Client: The target is a CBS domain-containing protein from Archaea: MRMDMFFSLLKKVRIREAMKSGVITVGLESTVHEVLKSLTENHVSGLVVVDEFGETWGVISSIDVIAALKDKSVEEINGLTAEDIMTPQAIEIGPEKTLEDAARVMAEKGIHRLVIGHPHEGRRVPVGIITATDIIRELKKEMS

The starting nanobody, numbered sequentially along its chain, is: EVQLVESGGGLVQAGGSLRLSCVASGIDFELRAMAWYRQPPGNERDWVATIRDSRAIYADSVKGRFTVSRDNAKNTLYLQMNSLEPEDTATYYCWDHYNQIWGQGTLVTVSS

Structure prediction before any mutation:
């Protein structure tokens, strides 16, 4: 199966059409407890970490949390913040791009989620998240 | 037009130091989140450090050895690299988060 054929089904779908509504954020200084609370209460597998101006600094997945905490005492964990455990993400994508664009970035970088960013007054602010699962869901729909 | 031009790469012995520069033009540099990435030979581009205003964060592999800084009057981003190891050998790239633009890269080779 050629990659061109696989991704061609996604050319007609804009990211804004497939992304999850809303973005769940935490601050750079948020505690691990607050991160865990946000993940579980919002039923999401990932959060966007923002600064006090709302600009994206990174992402936290459930897997990232597990990896960061697995060898730490409760006292060490209580000293950690979102900044300490996040995956920094300097590359984003705009909501006007296609799912093909998102899939290529995910494949090239070996990542499973992408922050949807929007430039606003000299900063990039998050407006959504799109995941590999979202892309697969849309691909299945287009194949039907 | 946004341009990022890296310089300062070269050959250095293990344990040595090197300072990279990235001169930016065509942006409001003072407010931008800027980053350094590196691409080891035959590998993917890896994140190294990010700075915005005075706040900086680092990849675990470089913490305590590398320092990112900026000079807003010169529109220049710096990466001070100390205690260099052969594993630090890579092409180093400057990244403008706002515009999503790379520089051309500067090669750093660390010999044992």
């Amino acid at each position: 199966m050629r990659m061109d054929m696989f991704f061609s089904l996604l050319k007609k779908v804009r990211i804004r059409e497939a992304m999850k509504s809303g973005v769940i954020t935490v601050g750079l200084e948020s505690t691990v407890h607050e991160v865990l609370k946000s993940l579980t209460e919002n039923h999401v597998s990932g959060l966007v970490v923002v600064d006090e101006f709302g600009e994206t600094w990174g992402v936290i997945s459930s897997i990232d949390v597990i990896a960061a905490l697995k060898d730490k005492s409760v006292e060490e964990i209580n000293g950690l913040t979102a900044e300490d455990i996040m995956t920094p993400q300097a590359i984003e994508i705009g909501p006007e791009k296609t799912l093909e664009d998102a899939a290529r970035v995910m494949a090239e970088k070996g990542i499973h989620r992408l922050v949807i960013g929007h430039p606003h007054e000299g900063r990039r602010v998050p407006v959504g998240i799109i995941t590999a699962t979202d892309i697969i869901r849309e691909l299945k729909k287009e194949m039907s | 037009e946004v341009q990022l031009v890296e310089s300062g790469g070269g050959l250095v012995q293990a344990g040595g130091s090197l300072r990279l520069s990235c001169v930016a033009s065509g942006i409001d540099f003072e407010l931008r989140a800027m980053a350094w990435y590196r691409q080891p030979p035959g590998n993917e581009r890896d994140w190294v450090a990010t700075i915005r205003d005075s706040r900086a964060i680092y990849a675990d592999s470089v913490k305590g050895r590398f320092t990112v800084s900026r000079d807003n009057a010169k529109n220049t981003l710096y990466l001070q690299m100390n205690s260099l190891e052969p594993e630090d050998t890579a092409t180093y790239y400057c990244w403008d988060h706002y515009n999503q633009i790379w520089g051309q890269g500067t090669l750093v080779t660390v010999s044992s």

Consultant: All structures and binding outcomes here are computed predictions, not assay measurements.

Client: The first candidate is Y98V. The binder's Y98, in CDR3, lies against target P119, G122 and R123, and its backbone hydrogen-bonds to R124. What happens?

Consultant: It is predicted to weaken binding, so the starting design remains the baseline. Valine still meets target G122 and R123 but loses P119 and the hydrogen bond. It is probably too short to cover this loop.

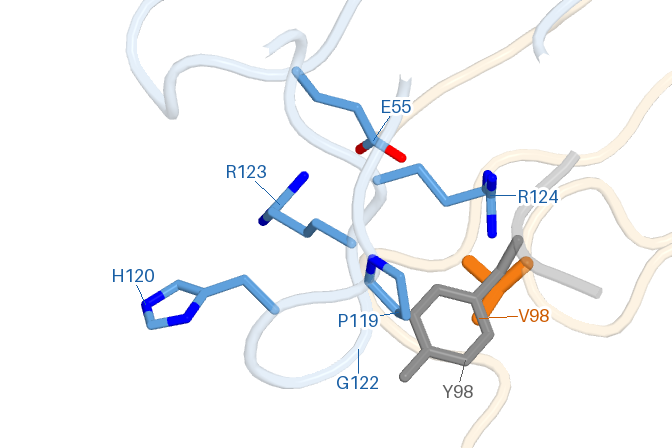
Y98V, with the old side chain gray, the new one orange, and target residues including P119, G122 and R123 blue. Each close-up shows one of several predicted models, with close polar atoms joined by dashes; the description keeps to bonds found in a majority of the models.

Client: What about I57E+H97V? The binder's I57, in CDR2, touches target W57, E83 and P88. Its H97, in CDR3, contacts target A90, E92 and R124 and hydrogen-bonds to the A90 backbone.

Consultant: This candidate is far less likely to bind, by the model, and has no reliable placement. Glutamate may be repelled by target E83, while valine's side chain cannot hydrogen-bond. Either edit could be responsible.

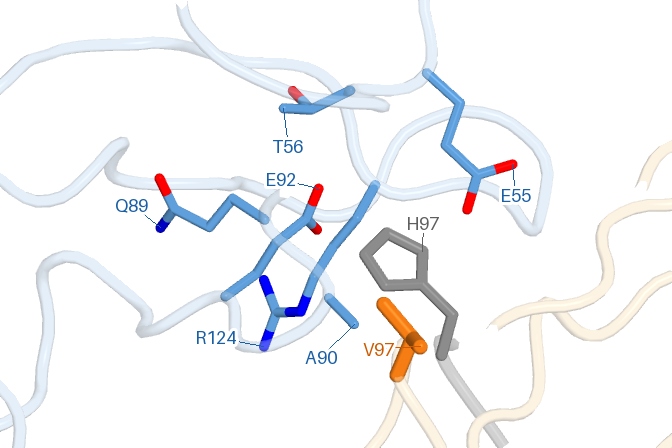
H97V beside target A90, E92 and R124.

Client: And I57K+H97T, at those same contacts?

Consultant: The modelled interface deteriorates sharply, again without a dependable pose. Both charges fare badly at binder position 57, perhaps because target W57 and P88 prefer a largely nonpolar neighbor, but the H97 edits confound that reading.

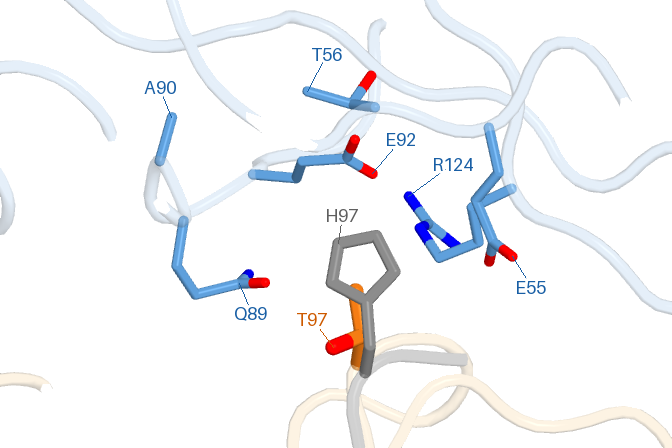
H97T near target Q89, A90 and E92.

Client: How does H97R do alone, replacing the histidine beside target A90, E92 and R124?

Consultant: Predicted affinity is about the same, and the baseline stays. Arginine gives up target A90, keeps R124, forms a salt bridge with E92 and hydrogen-bonds to the T56 backbone. Gains and losses seem to cancel.

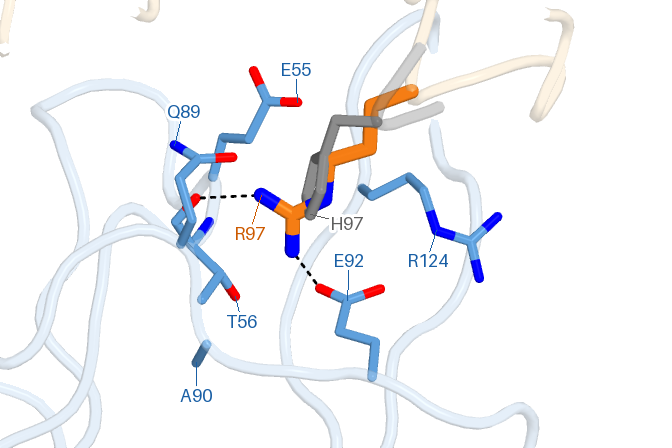
H97R among target T56, A90, E92 and R124.

Client: Next is R52Y+I57R, both in CDR2. The binder's R52 rests on target E55 and W57, forming a salt bridge with E55, while its I57 meets target W57, E83 and P88.

Consultant: The pair is expected to reduce affinity greatly. No trustworthy arrangement emerges, so I can only suspect the lost charge pairing, the loss of isoleucine's nonpolar surface, or both.

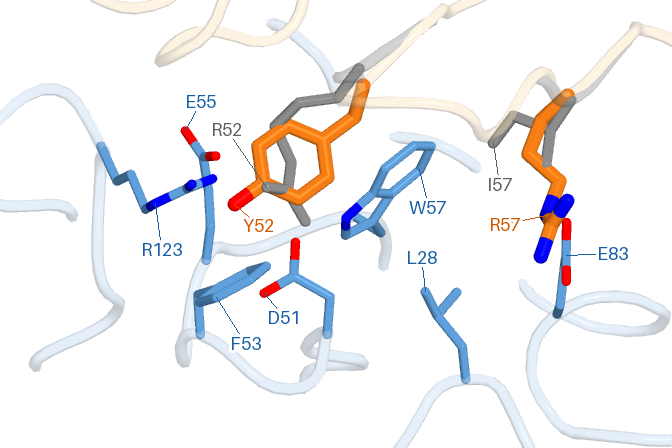
R52Y+I57R laid onto the baseline's pose, near target E55, W57 and E83.

Client: What of I57E+Y98L, changing that isoleucine and the tyrosine along target P119, G122 and R123?

Consultant: The modelled interaction gets much weaker, and the binder's position is uncertain. Placing an acid near target E83 is again a plausible cause, though losing the aromatic ring may contribute.

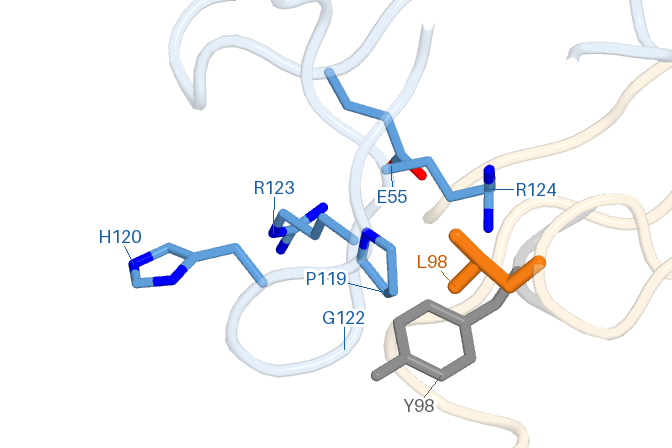
Y98L laid onto the baseline's pose, beside target P119, G122 and R123.

Client: Consider R55A. This CDR2 arginine lies against target L28 and W57 and forms salt bridges with E29 and E83.

Consultant: It is predicted to weaken binding severely, leaving no credible pose. Alanine has neither the reach nor the charge, so it probably forfeits both kinds of contact.

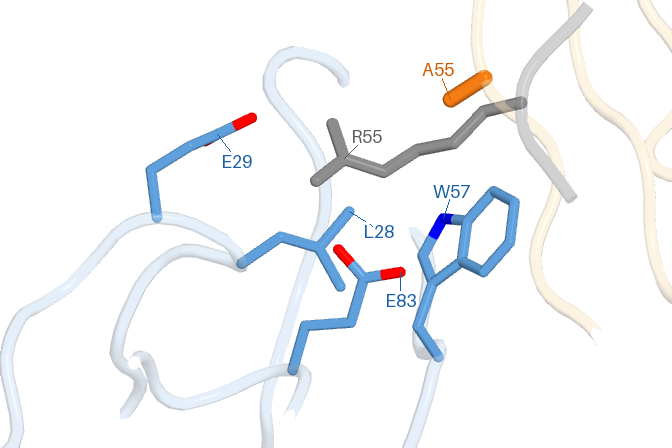
R55A with target L28, E29, W57 and E83.

Client: What does R52Q+Y98G do? It replaces the arginine on target E55 and W57 and the tyrosine along P119, G122 and R123.

Consultant: The modelled interface deteriorates badly, and the binder cannot be placed with confidence. Glutamine cannot form a salt bridge, and glycine has no side chain to cover the target loop. Both losses may matter.

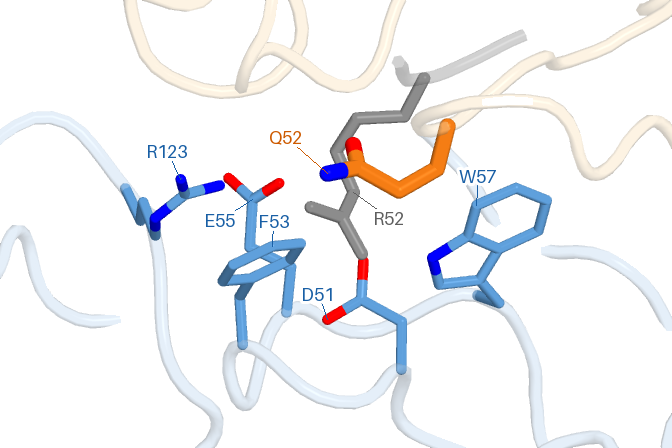
R52Q near target D51, F53, E55 and W57.

Client: And T50L+R55L? The binder's T50, in CDR2, touches target W57, and its R55 spans target L28, E29, W57 and E83.

Consultant: This is less likely to bind, by the model, although the drop is smaller than with R55A. The structure is too uncertain to show what either leucine does.

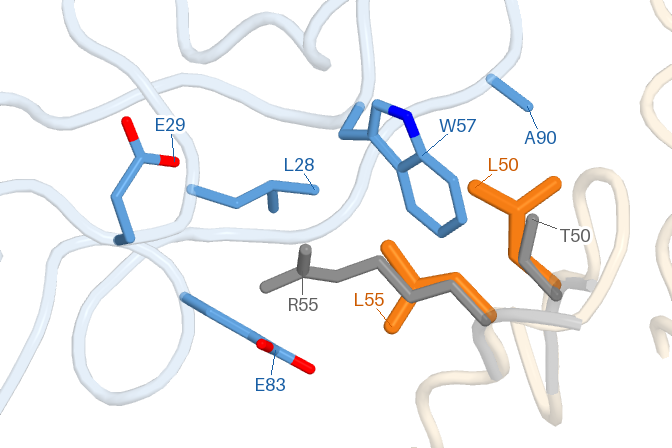
T50L+R55L around target L28, E29, W57 and E83.

Client: How about R55L by itself, at that same patch?

Consultant: It too is expected to reduce affinity, so T50L is not needed to explain the previous drop. The pose is again doubtful. Leucine may preserve some nonpolar contact that alanine cannot, but it cannot pair with the target's glutamates.

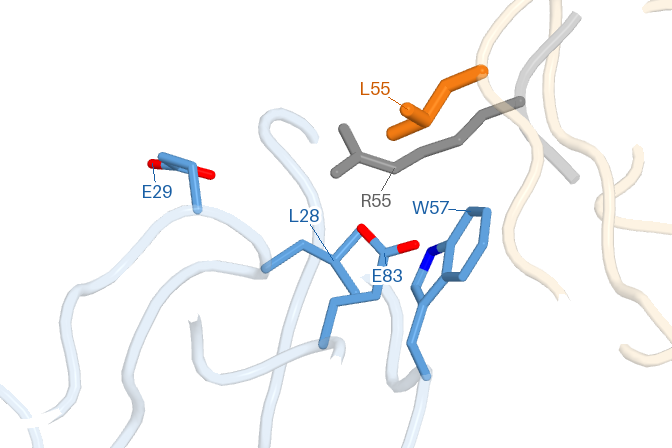
R55L beside target L28, E29, W57 and E83.

Client: Now A33K+I57Y. The binder's A33, in CDR1, only grazes target E55, and its I57 sits against target W57, E83 and P88.

Consultant: The modelled interface improves, and this candidate becomes the baseline. Lysine reaches target E55 and W57 and hydrogen-bonds to the T56 backbone. Tyrosine keeps isoleucine's partners, adding target M86 and a hydrogen bond to E83. Meanwhile binder R55 loses both salt bridges and Y98 its backbone hydrogen bond. The gains apparently outweigh this, but neither edit can take the credit alone.

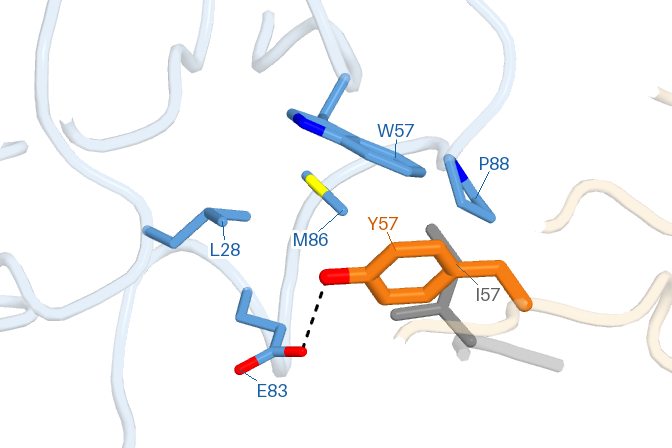
I57Y among target W57, E83, M86 and P88.

Client: On that baseline, what does Y98D do? The tyrosine still covers target P119, G122 and R123.

Consultant: The modelled interaction gets far weaker. Aspartate only brushes target G122 and forms no salt bridge with the nearby arginines. As with valine, this suggests that the loop needs a broad surface, which a short acid cannot supply.

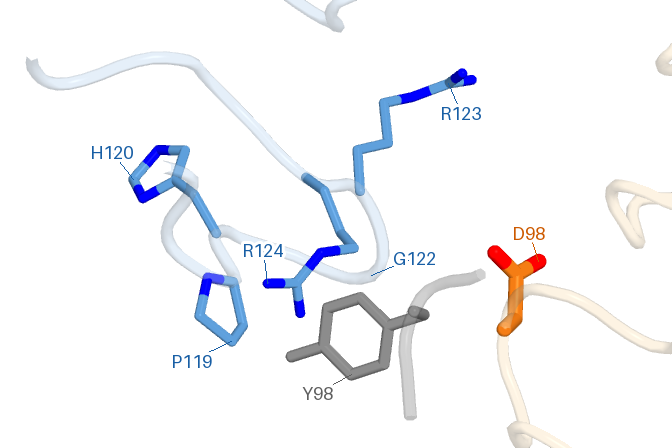
Y98D near target P119, G122, R123 and R124.

Client: What about H97N+Q100W, both in CDR3? In the baseline, binder H97 hydrogen-bonds to target E92 and touches E92 and R124, while binder Q100 rests on R124.

Consultant: The pair is expected to enhance affinity, and both edits join the baseline. Asparagine hydrogen-bonds to target Q89, and tryptophan spreads across E92, I93, G94, G117 and R124. Binder T50 also bonds to Q89, and Y98 recovers its backbone bond to R124. The large ring plausibly buries more surface, though its contribution is not isolated.

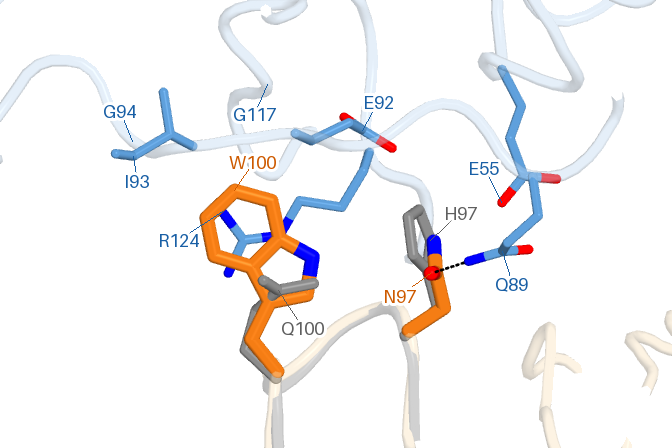
H97N+Q100W with target Q89, E92, I93, G94, G117 and R124.

Client: And L31P+K33S, in CDR1? Binder L31 scarcely meets target G122, whereas K33 lies on target E55 and W57 and bonds to the T56 backbone.

Consultant: This candidate is much less likely to bind, by the model, and its placement is unreliable. Serine is probably too short to keep lysine's contacts, and proline may distort the loop.

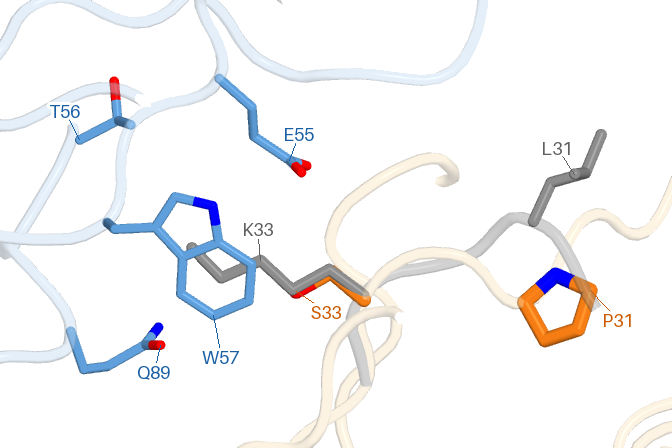
L31P+K33S laid onto the baseline's pose, near target E55, T56 and W57.

Client: How does R32L+Y98N fare? Binder R32, in CDR1, only skims target G122. Binder Y98 covers target P119, G122 and R123, with its backbone bonded to R124.

Consultant: It is predicted to weaken binding greatly. Leucine finds no lasting contact, and asparagine just grazes target G122 and R124. A new salt bridge from binder D53 to target R123 does not compensate. Given the single edits at position 98, losing the ring is the likelier cause.

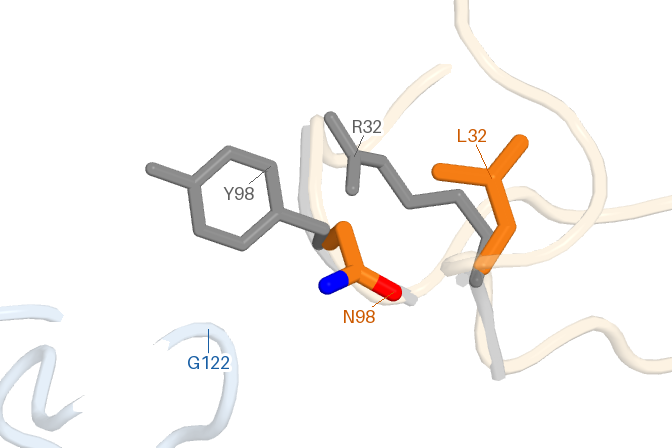
R32L+Y98N near target G122, with the old binder laid onto the new pose.

Client: What of Y57I, which restores the original residue? The tyrosine touches target W57, E83, M86 and P88 and hydrogen-bonds to E83.

Consultant: The modelled interaction gets stronger, making this the baseline. Isoleucine touches only target W57. However, binder R55 regains its salt bridge with target E29, and binder R52 trades its contact with target R123 for one with F53 and a salt bridge with D51. The smaller side chain may let these arginines settle better. This also hints that A33K drove the earlier gain.

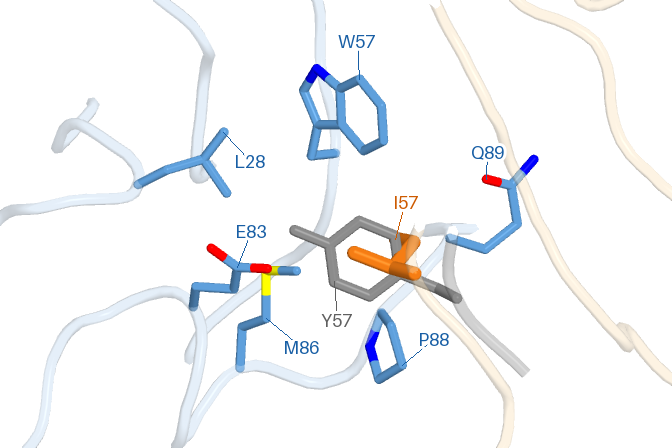
Y57I beside target W57, E83, M86 and P88.

Client: Which design is best overall?

Consultant: That one, which carries A33K+H97N+Q100W and is predicted to bind far more strongly than the start, with a confidently modelled interface: EVQLVESGGGLVQAGGSLRLSCVASGIDFELRKMAWYRQPPGNERDWVATIRDSRAIYADSVKGRFTVSRDNAKNTLYLQMNSLEPEDTATYYCWDNYNWIWGQGTLVTVSS

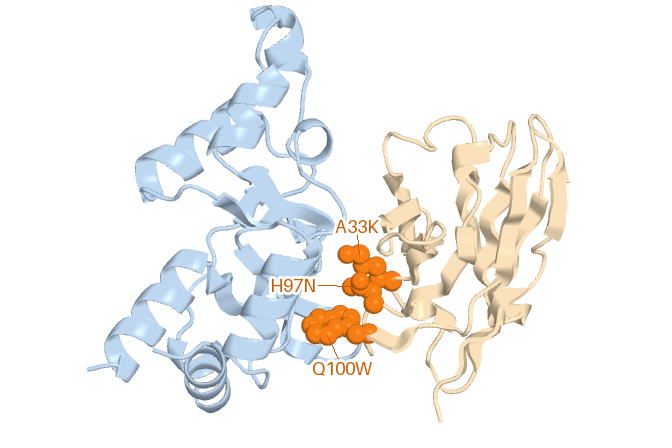
The final complex, with the target pale blue, the binder pale orange and the A33K+H97N+Q100W side chains as orange spheres.

Client: So what does this target want from a binder?

Consultant: The predictions favor surrounding target W57 with long, positive side chains at binder positions 33, 52 and 55, plus a compact nonpolar one at 57. K33 bonds to the target's T56 backbone, R52 pairs with target D51 and E55, and R55 with target E29 and E83. Binder Y37, T50 and N97 offer hydrogen bonds to target Q89, while binder W47 covers P88 and Q89, although positions 37 and 47 are never varied.

In CDR3, the predictions favor large aromatics: Y98 along target P119, G122 and R123, and W100 across the patch around E92 and R124. They disfavor smaller residues at 98 and replacing R55 with alanine or leucine. Judging only from combined edits, they also argue against a charge at 57, losing R52, shortening K33, and valine or threonine at 97.